# A minibinder for a Desulfovibrio phage tail assembly chaperone-like protein

The surface under review is a patch of strands and loops in the N-terminal part of the target, a phage tail assembly chaperone-like domain-containing protein from Desulfovibrio. The sequence shown may be just one domain of that protein. The binder is a helical chain of 64 residues.

Target sequence: MSCHVLLNAAGEIDMWDAQPFPGSVEVDYEVVRGWDGRLYKAGEEPTRPAEAIFEVLRASRDVRLAATDKYMLADYPISEGYLAQVKAYRATLRALPEQPGAPWDGGGEATPWPDTPDILQTEQSCA

Starting binder: SSLEEKIEEIVREAFENGPDPHEAFKKLRELIKEYGADNEEEDKILSLFRRKLREYEKEMEARQ

The two are predicted to dock like this:
């Protein structure tokens, strides 16, 4: 119901609370946190730039690629079937930023990650 | 706690150097960055800060 904000000279929201505090003023809107960590009136939060989301996607994709680099070594002990899975996985990862709809959420739940190859799941499970 | 003590010092300095919640907030923001707080930790820190502001304001009024 009540929202009390501390506004700076530029009119930006420094903080808010449901109860008054020193320096606060009562407002009739809700406050949300934007992608940049700053506070905004609900509905006025900025849209994340697509290029920044692509950077996060590529970084997350590169971590996944790196986890499979060892399987590409000529003398790594790996079956032909598992190696084919790894190669397909890596190819899909490399193509991901070029897919329609990219960059989605930048590597989170909305990102259509390919299924992890069996050999990677097996090795992560072994202690 | 060490964090609570730092917050109290920020509030006290803001009121002693002139009552300016905005300058106190700037110092608190630097502390939050230094601490590496995530959003949940930041919310707790801000809640404690507002409580200390309210407490200090009451104390200053009582000293008339």
């Amino acid at each position: 119901m009540s929202c009390h904000v501390l506004l700076n000279a530029a009119g930006e929201i420094d903080m808010w609370d449901a109860q008054p505090f020193p320096g606060s003023v009562e407002v009739d809107y809700e406050v949300v946190r934007g992608w940049d960590g700053r506070l905004y009136k609900a509905g006025e939060e900025p849209t994340r730039p697509a290029e920044a989301i692509f950077e996060v996607l590529r970084a997350s994709r590169d971590v996944r690629l790196a986890a499979t680099d060892k399987y590409m070594l000529a003398d790594y002990p790996i079956s032909e079937g598992y190696l084919a899975q790894v190669k397909a996985y890596r190819a899909t990862l490399r193509a991901l930023p070029e897919q329609p709809g990219a960059p989605w959420d930048g590597g989170g739940e909305a990102t259509p990650w390919p299924d992890t190859p069996d050999i990677l799941q097996t090795e992560q499970s072994c202690a | 706690s060490s964090l609570e003590e730092k917050i109290e010092e920020i509030v006290r300095e803001a009121f002693e150097n002139g009552p300016d919640p905005h300058e106190a907030f700037k110092k608190l923001r630097e502390l939050i960055k230094e601490y590496g707080a995530d959003n949940e930790e930041e919310d707790k820190i801000l809640s404690l800060f507002r409580r200390k502001l309210r407490e200090y304001e009451k104390e200053m009024e009582a000293r008339q």

All structures and outcomes here are computed rather than measured, with each effect resting on how a structure prediction model scores the interface. Each mutant is built on, and compared with, the parent sequence, meaning the best design so far. The first parent sequence is the starting binder, which the model cannot place on the target with confidence.

## 1. p.Arg54His

The edit p.Arg54His, in the binder's third helix, is inferior by the score. It exchanges a long, positively charged side chain for a shorter, mostly neutral ring. Neither version has a dependable position on the target, so contacts cannot explain the decline.

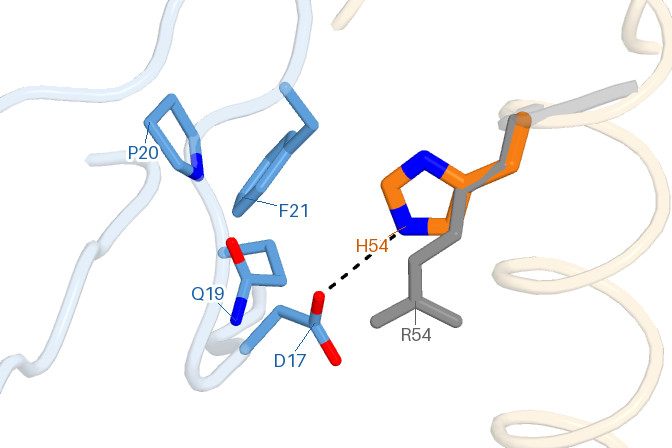
The edit p.Arg54His near target Asp17, Gln19, Pro20 and Phe21, with the old binder laid onto the new pose, the old side chain gray, the new one orange and target residues blue. These views use one predicted model apiece and draw its polar contacts as dashes; the discussion ignores those that don't recur across predictions.

## 2. p.Arg50Leu and p.Arg54Lys

Together, p.Arg50Leu and p.Arg54Lys give a mutant that the score rates as inferior. One site on the third helix turns hydrophobic, while the other keeps its charge but loses arginine's broad hydrogen-bonding group. The binder's placement stays uncertain, and the two effects cannot be separated.

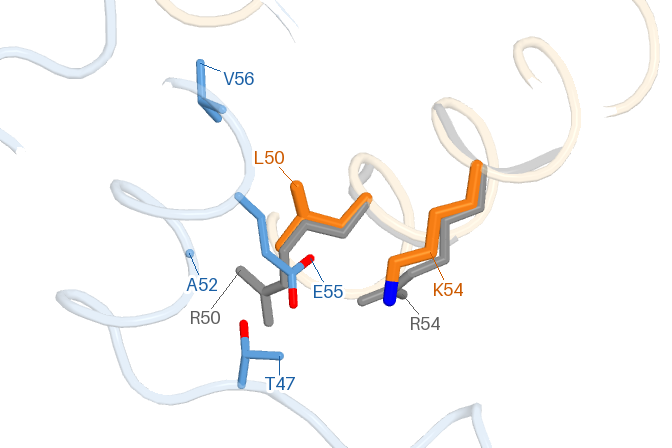
The edits p.Arg50Leu and p.Arg54Lys with target Thr47, Ala52, Glu55 and Val56, the old binder laid onto the new pose.

## 3. p.Phe49Met and p.Arg54Lys

With p.Phe49Met and p.Arg54Lys, the result is inferior by the score. Both are fairly conservative changes to the third helix, although flexible methionine lacks phenylalanine's flat ring. No reliable interface emerges to show which difference matters.

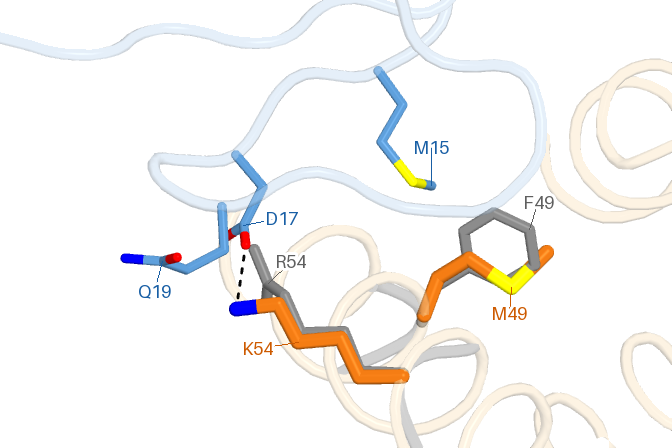
The edits p.Phe49Met and p.Arg54Lys with target Met15, Asp17 and Gln19, the old binder laid onto the new pose.

## 4. p.Glu42Tyr and p.Arg50Glu

The pair p.Glu42Tyr and p.Arg50Glu proves inferior to the parent sequence. An acid early in the third helix becomes aromatic, and a positive charge two turns later is reversed. The docking remains too doubtful to tie the loss to any target residue.

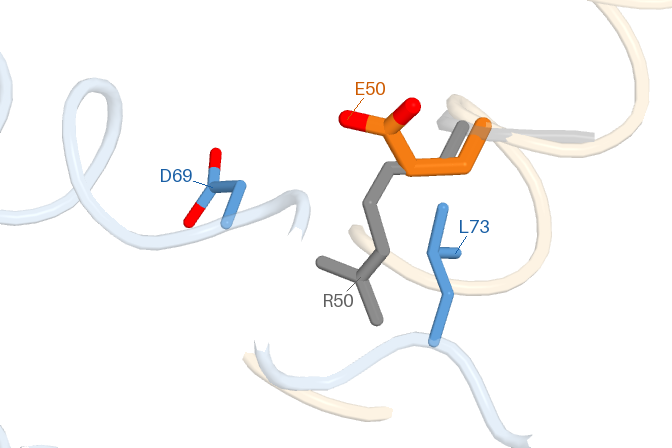
The edit p.Arg50Glu with target Asp69 and Leu73, the old binder laid onto the new pose.

## 5. p.Phe25Ile and p.Arg29Ile

In the second helix, p.Phe25Ile and p.Arg29Ile yield an inferior score. An aromatic ring and a positive charge give way to two branched hydrophobic side chains, one turn apart. This greasier surface does not settle the binder on any site.

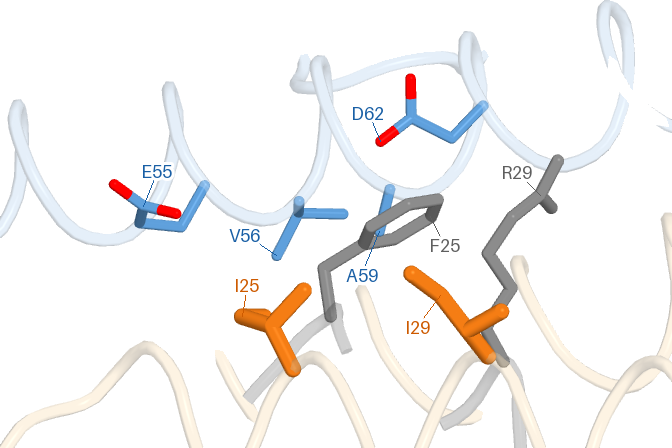
The edits p.Phe25Ile and p.Arg29Ile with target Glu55, Val56, Ala59 and Asp62, the old binder laid onto the new pose.

## 6. p.Phe49Thr, p.Arg50Glu, p.Leu53Val and p.Glu57His

The mutant carrying p.Phe49Thr, p.Arg50Glu, p.Leu53Val and p.Glu57His is inferior by the score. Along one face of the third helix, two hydrophobic side chains shrink, one charge flips and another is largely removed. Threonine and valine also suit helices less well than the residues they replace, but without a trustworthy complex the cause is unknown.

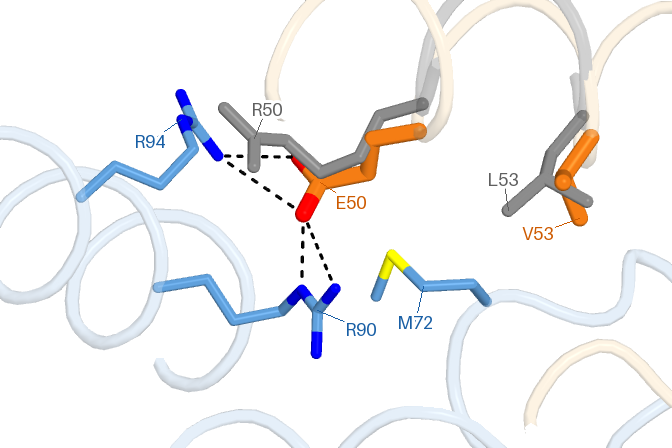
The edits p.Arg50Glu and p.Leu53Val with target Met72, Arg90 and Arg94, the old binder laid onto the new pose.

## 7. p.Arg29Glu

On its own, p.Arg29Glu scores as inferior. This charge reversal in the second helix suggests that an acid is less suitable here than a base. The model locates neither binder with confidence, so no repelling partner can be identified.

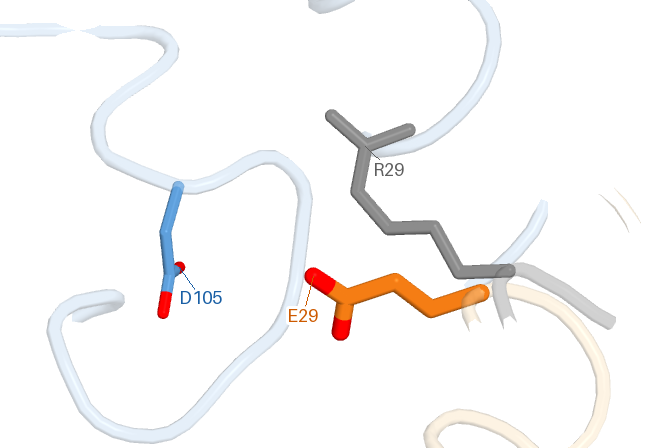
The edit p.Arg29Glu with target Asp105, the old binder laid onto the new pose.

## 8. p.Phe25Trp, p.Arg50Glu, p.Leu53Ile and p.Arg54Gln

Combining p.Phe25Trp, p.Arg50Glu, p.Leu53Ile and p.Arg54Gln produces an inferior mutant. The second helix gains a larger ring, while the third loses two arginines and has a leucine reshaped. The binding mode is still unresolved, and no single edit can take the blame.

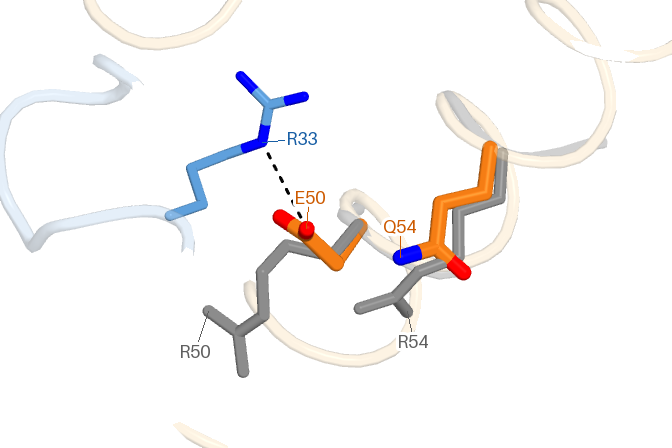
The edits p.Arg50Glu and p.Arg54Gln with target Arg33, the old binder laid onto the new pose.

## 9. p.Arg50Asn and p.Glu57Trp

For p.Arg50Asn with p.Glu57Trp, the score is inferior. A short amide and a bulky ring replace two charged residues of the third helix, and there are no credible contacts to interpret. Every mutant lacking binder Arg50 has declined so far, though always with other edits present.

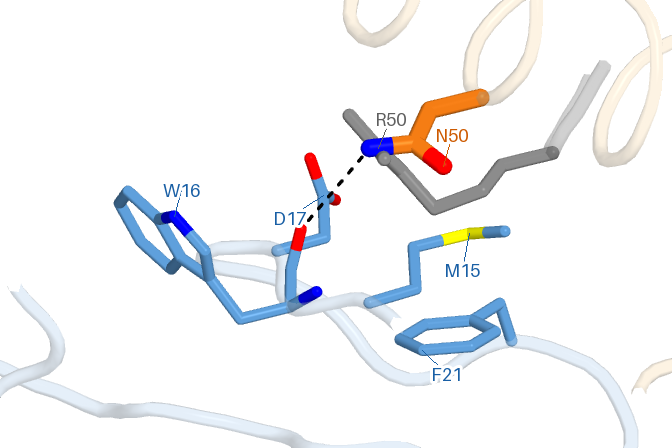
The edit p.Arg50Asn with target Met15, Trp16, Asp17 and Phe21.

## 10. p.Leu46Val

The edit p.Leu46Val is about level with the parent sequence by the score. Trimming this hydrophobic side chain in the third helix leaves the binder's position undetermined. The edit is not kept, and the starting binder remains the parent sequence.

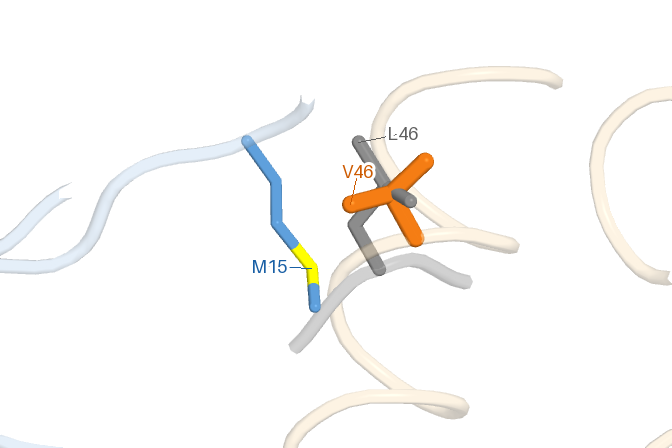
The edit p.Leu46Val with target Met15.

## 11. p.Pro21Val

At the start of the second helix, p.Pro21Val is superior by the score. With proline, the binder has no well-defined place on the target. With valine it does, and the new side chain rests against target Leu6 and Pro22.

Valine's branched hydrocarbon plausibly suits this nonpolar spot between a strand and a loop. Removing proline also frees the backbone and restores its amide hydrogen, so the gain may not come from packing alone. This mutant becomes the parent sequence.

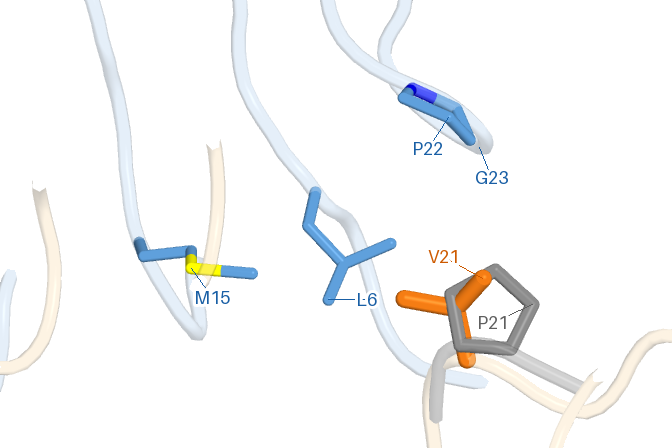
The edit p.Pro21Val with target Leu6, Met15, Pro22 and Gly23.

## 12. p.Arg54Glu

Introducing p.Arg54Glu makes the design inferior by the score. In the parent sequence, binder Arg54 forms a salt bridge with target Asp17, hydrogen-bonds to the backbone of target Gln19 and Pro20, and lies against target Phe21. Glutamate only grazes target Pro20, Phe21 and Pro22.

Elsewhere, binder Phe15 loses contact with target Pro22, while binder Asn39 comes to rest on target Arg33. An acid is probably a poor match for a region that presents Asp17 and backbone carbonyls. The edit is dropped.

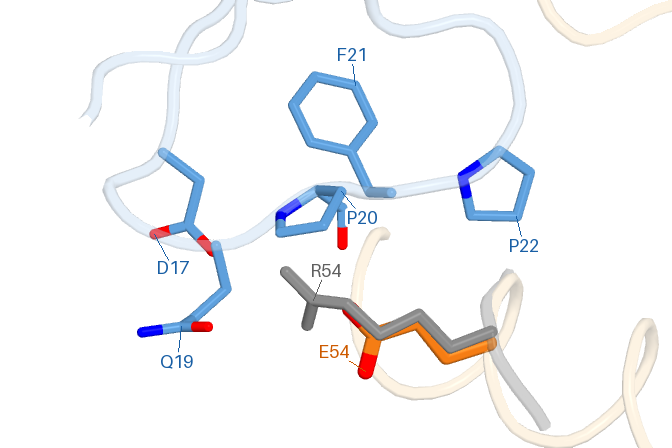
The edit p.Arg54Glu with target Asp17, Gln19, Pro20, Phe21 and Pro22.

## 13. p.Arg54Thr

With p.Arg54Thr, the score is essentially unchanged. Threonine also gives up arginine's salt bridge and backbone hydrogen bonds, and merely brushes target Phe21 and Pro22.

Those bonds therefore look dispensable in this parent sequence, despite their convincing appearance. The glutamate penalty more likely reflects the added negative charge, or the shifts elsewhere, than the missing arginine. Arg54 is retained.

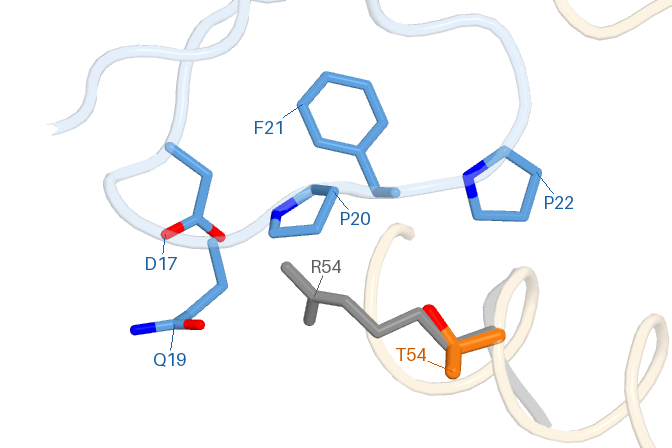
The edit p.Arg54Thr with target Asp17, Gln19, Pro20, Phe21 and Pro22.

## 14. p.Arg29Lys and p.Leu46Lys

The combination of p.Arg29Lys and p.Leu46Lys comes out superior by the score. Binder position 29 has no persistent target contact with either side chain. At position 46, leucine only skims target Met15, whereas lysine lies against it and hydrogen-bonds to the backbone of target Asp14. Binder Asn39 also gains contact with target Arg33.

Lysine can offer a hydrocarbon stem to the methionine and an amino tip to a backbone carbonyl, which neither leucine nor valine can do in full. That makes position 46 the likelier source of the gain, although neither edit is tested alone. Both enter the parent sequence.

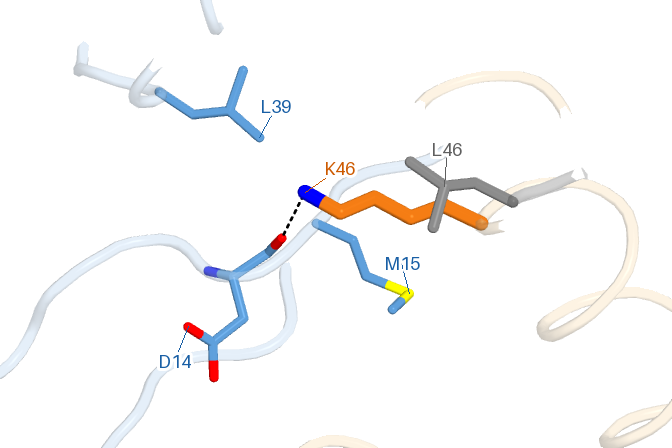
The edit p.Leu46Lys with target Asp14, Met15 and Leu39.

## 15. p.Glu5Arg, p.Phe25Ala, p.Lys26Glu and p.Lys52Phe

The set p.Glu5Arg, p.Phe25Ala, p.Lys26Glu and p.Lys52Phe is superior by the score. Binder positions 5 and 52, in the first and third helices, make no lasting target contact before or after. Binder Phe25 sits against target Leu6, Asp14 and Met15, which alanine hardly reaches. Position 26 goes from having no steady partner to holding an acid close to target Asp14.

Less packing and a like-charge pairing would ordinarily be drawbacks, but new contacts appear elsewhere. Binder Lys29 now lies against target Asp14 and forms a salt bridge with it, and binder Glu42 forms one with target Arg33. Removing the ring may let the helices seat differently and complete these pairs, but no edit can be credited individually. All four are carried forward.

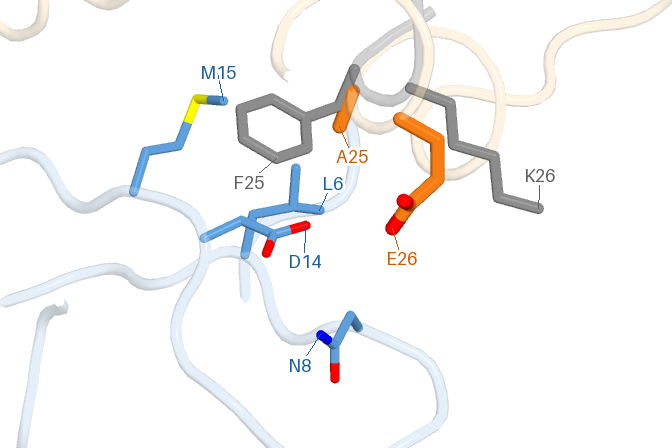
The edits p.Phe25Ala and p.Lys26Glu with target Leu6, Asn8, Asp14 and Met15.

## 16. p.Ala25Arg, p.Glu26Gln, p.Lys46Glu and p.Phe49Leu

Taken together, p.Ala25Arg, p.Glu26Gln, p.Lys46Glu and p.Phe49Leu are far inferior by the score. The model can no longer dock the binder with confidence.

In the parent sequence, binder Lys46 bonds to the target Asp14 backbone and, with binder Phe49, covers target Met15. Glutamate cannot donate that hydrogen bond and could repel Asp14, while leucine offers less surface than phenylalanine. Arginine may also crowd the spot by target Leu6, Asp14 and Met15 that Ala25 lightly touches. Glutamine would remove the like-charge pairing at position 26, but any benefit is masked. These explanations are inferences about a joint change, and none of the edits is kept.

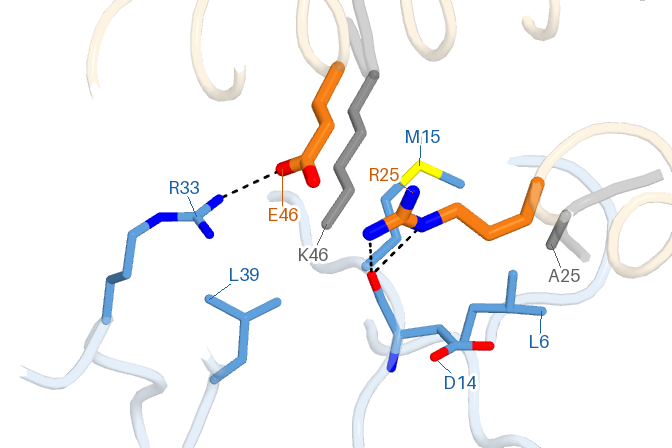
The edits p.Ala25Arg and p.Lys46Glu with target Leu6, Asp14, Met15, Arg33 and Leu39.

## The resulting design

The best design is mutant 15, which is far superior to the starting binder by the score and has a confidently predicted interface. It carries p.Glu5Arg, p.Pro21Val, p.Phe25Ala, p.Lys26Glu, p.Arg29Lys, p.Leu46Lys and p.Lys52Phe.

Final binder: SSLERKIEEIVREAFENGPDVHEAAEKLKELIKEYGADNEEEDKIKSLFRRFLREYEKEMEARQ

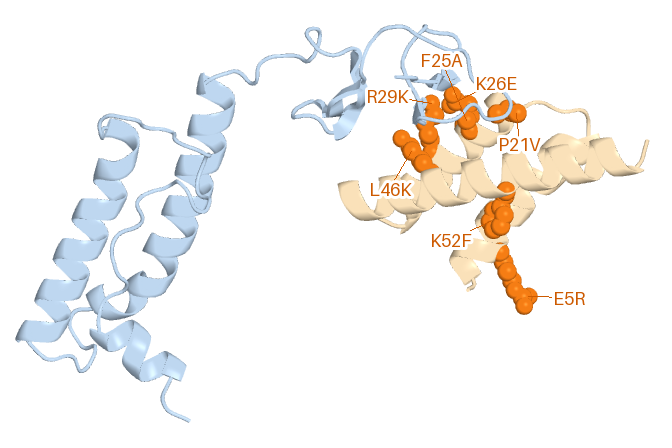
The whole final complex, with the target pale blue, the binder pale orange and side chains that differ from the start shown as orange spheres.

## What the predictions favor on this target

The predictions favor nonpolar cover for target Leu6, Met15 and Pro22, supplied by the binder's second and third helices. The clearest evidence is for valine at binder position 21, which meets target Leu6, Pro22 and Gly23 and is the only edit to improve the score alone. Binder Phe49 covers target Met15, while binder Leu53 and Glu57 lie against target Pro22. Binder His22 adds a hydrogen bond to the target Leu7 backbone.

Around this core, the modelled interface pairs complementary charges. Target Asp14 takes a salt bridge from binder Lys29 and a backbone hydrogen bond from binder Lys46. Target Asp17 pairs with binder Arg50 and Arg54. Arg50 also contacts target Met15 and Phe21 and seems worth preserving, though it is never changed alone, whereas position 54 tolerates threonine. Target Arg33 is met by the acids of binder Glu42 and Asp43 and by a hydrogen bond from binder Asn39.

The predictions argue against proline at binder position 21 and against acids at 29 and 54. Acids at 46 and 50, smaller replacements for Phe49 and arginine at 25 are also suspect, but only on the evidence of combined edits. Alanine at 25 is compatible with the best predicted interface, and the closeness of binder Glu26 to target Asp14 remains a possible liability.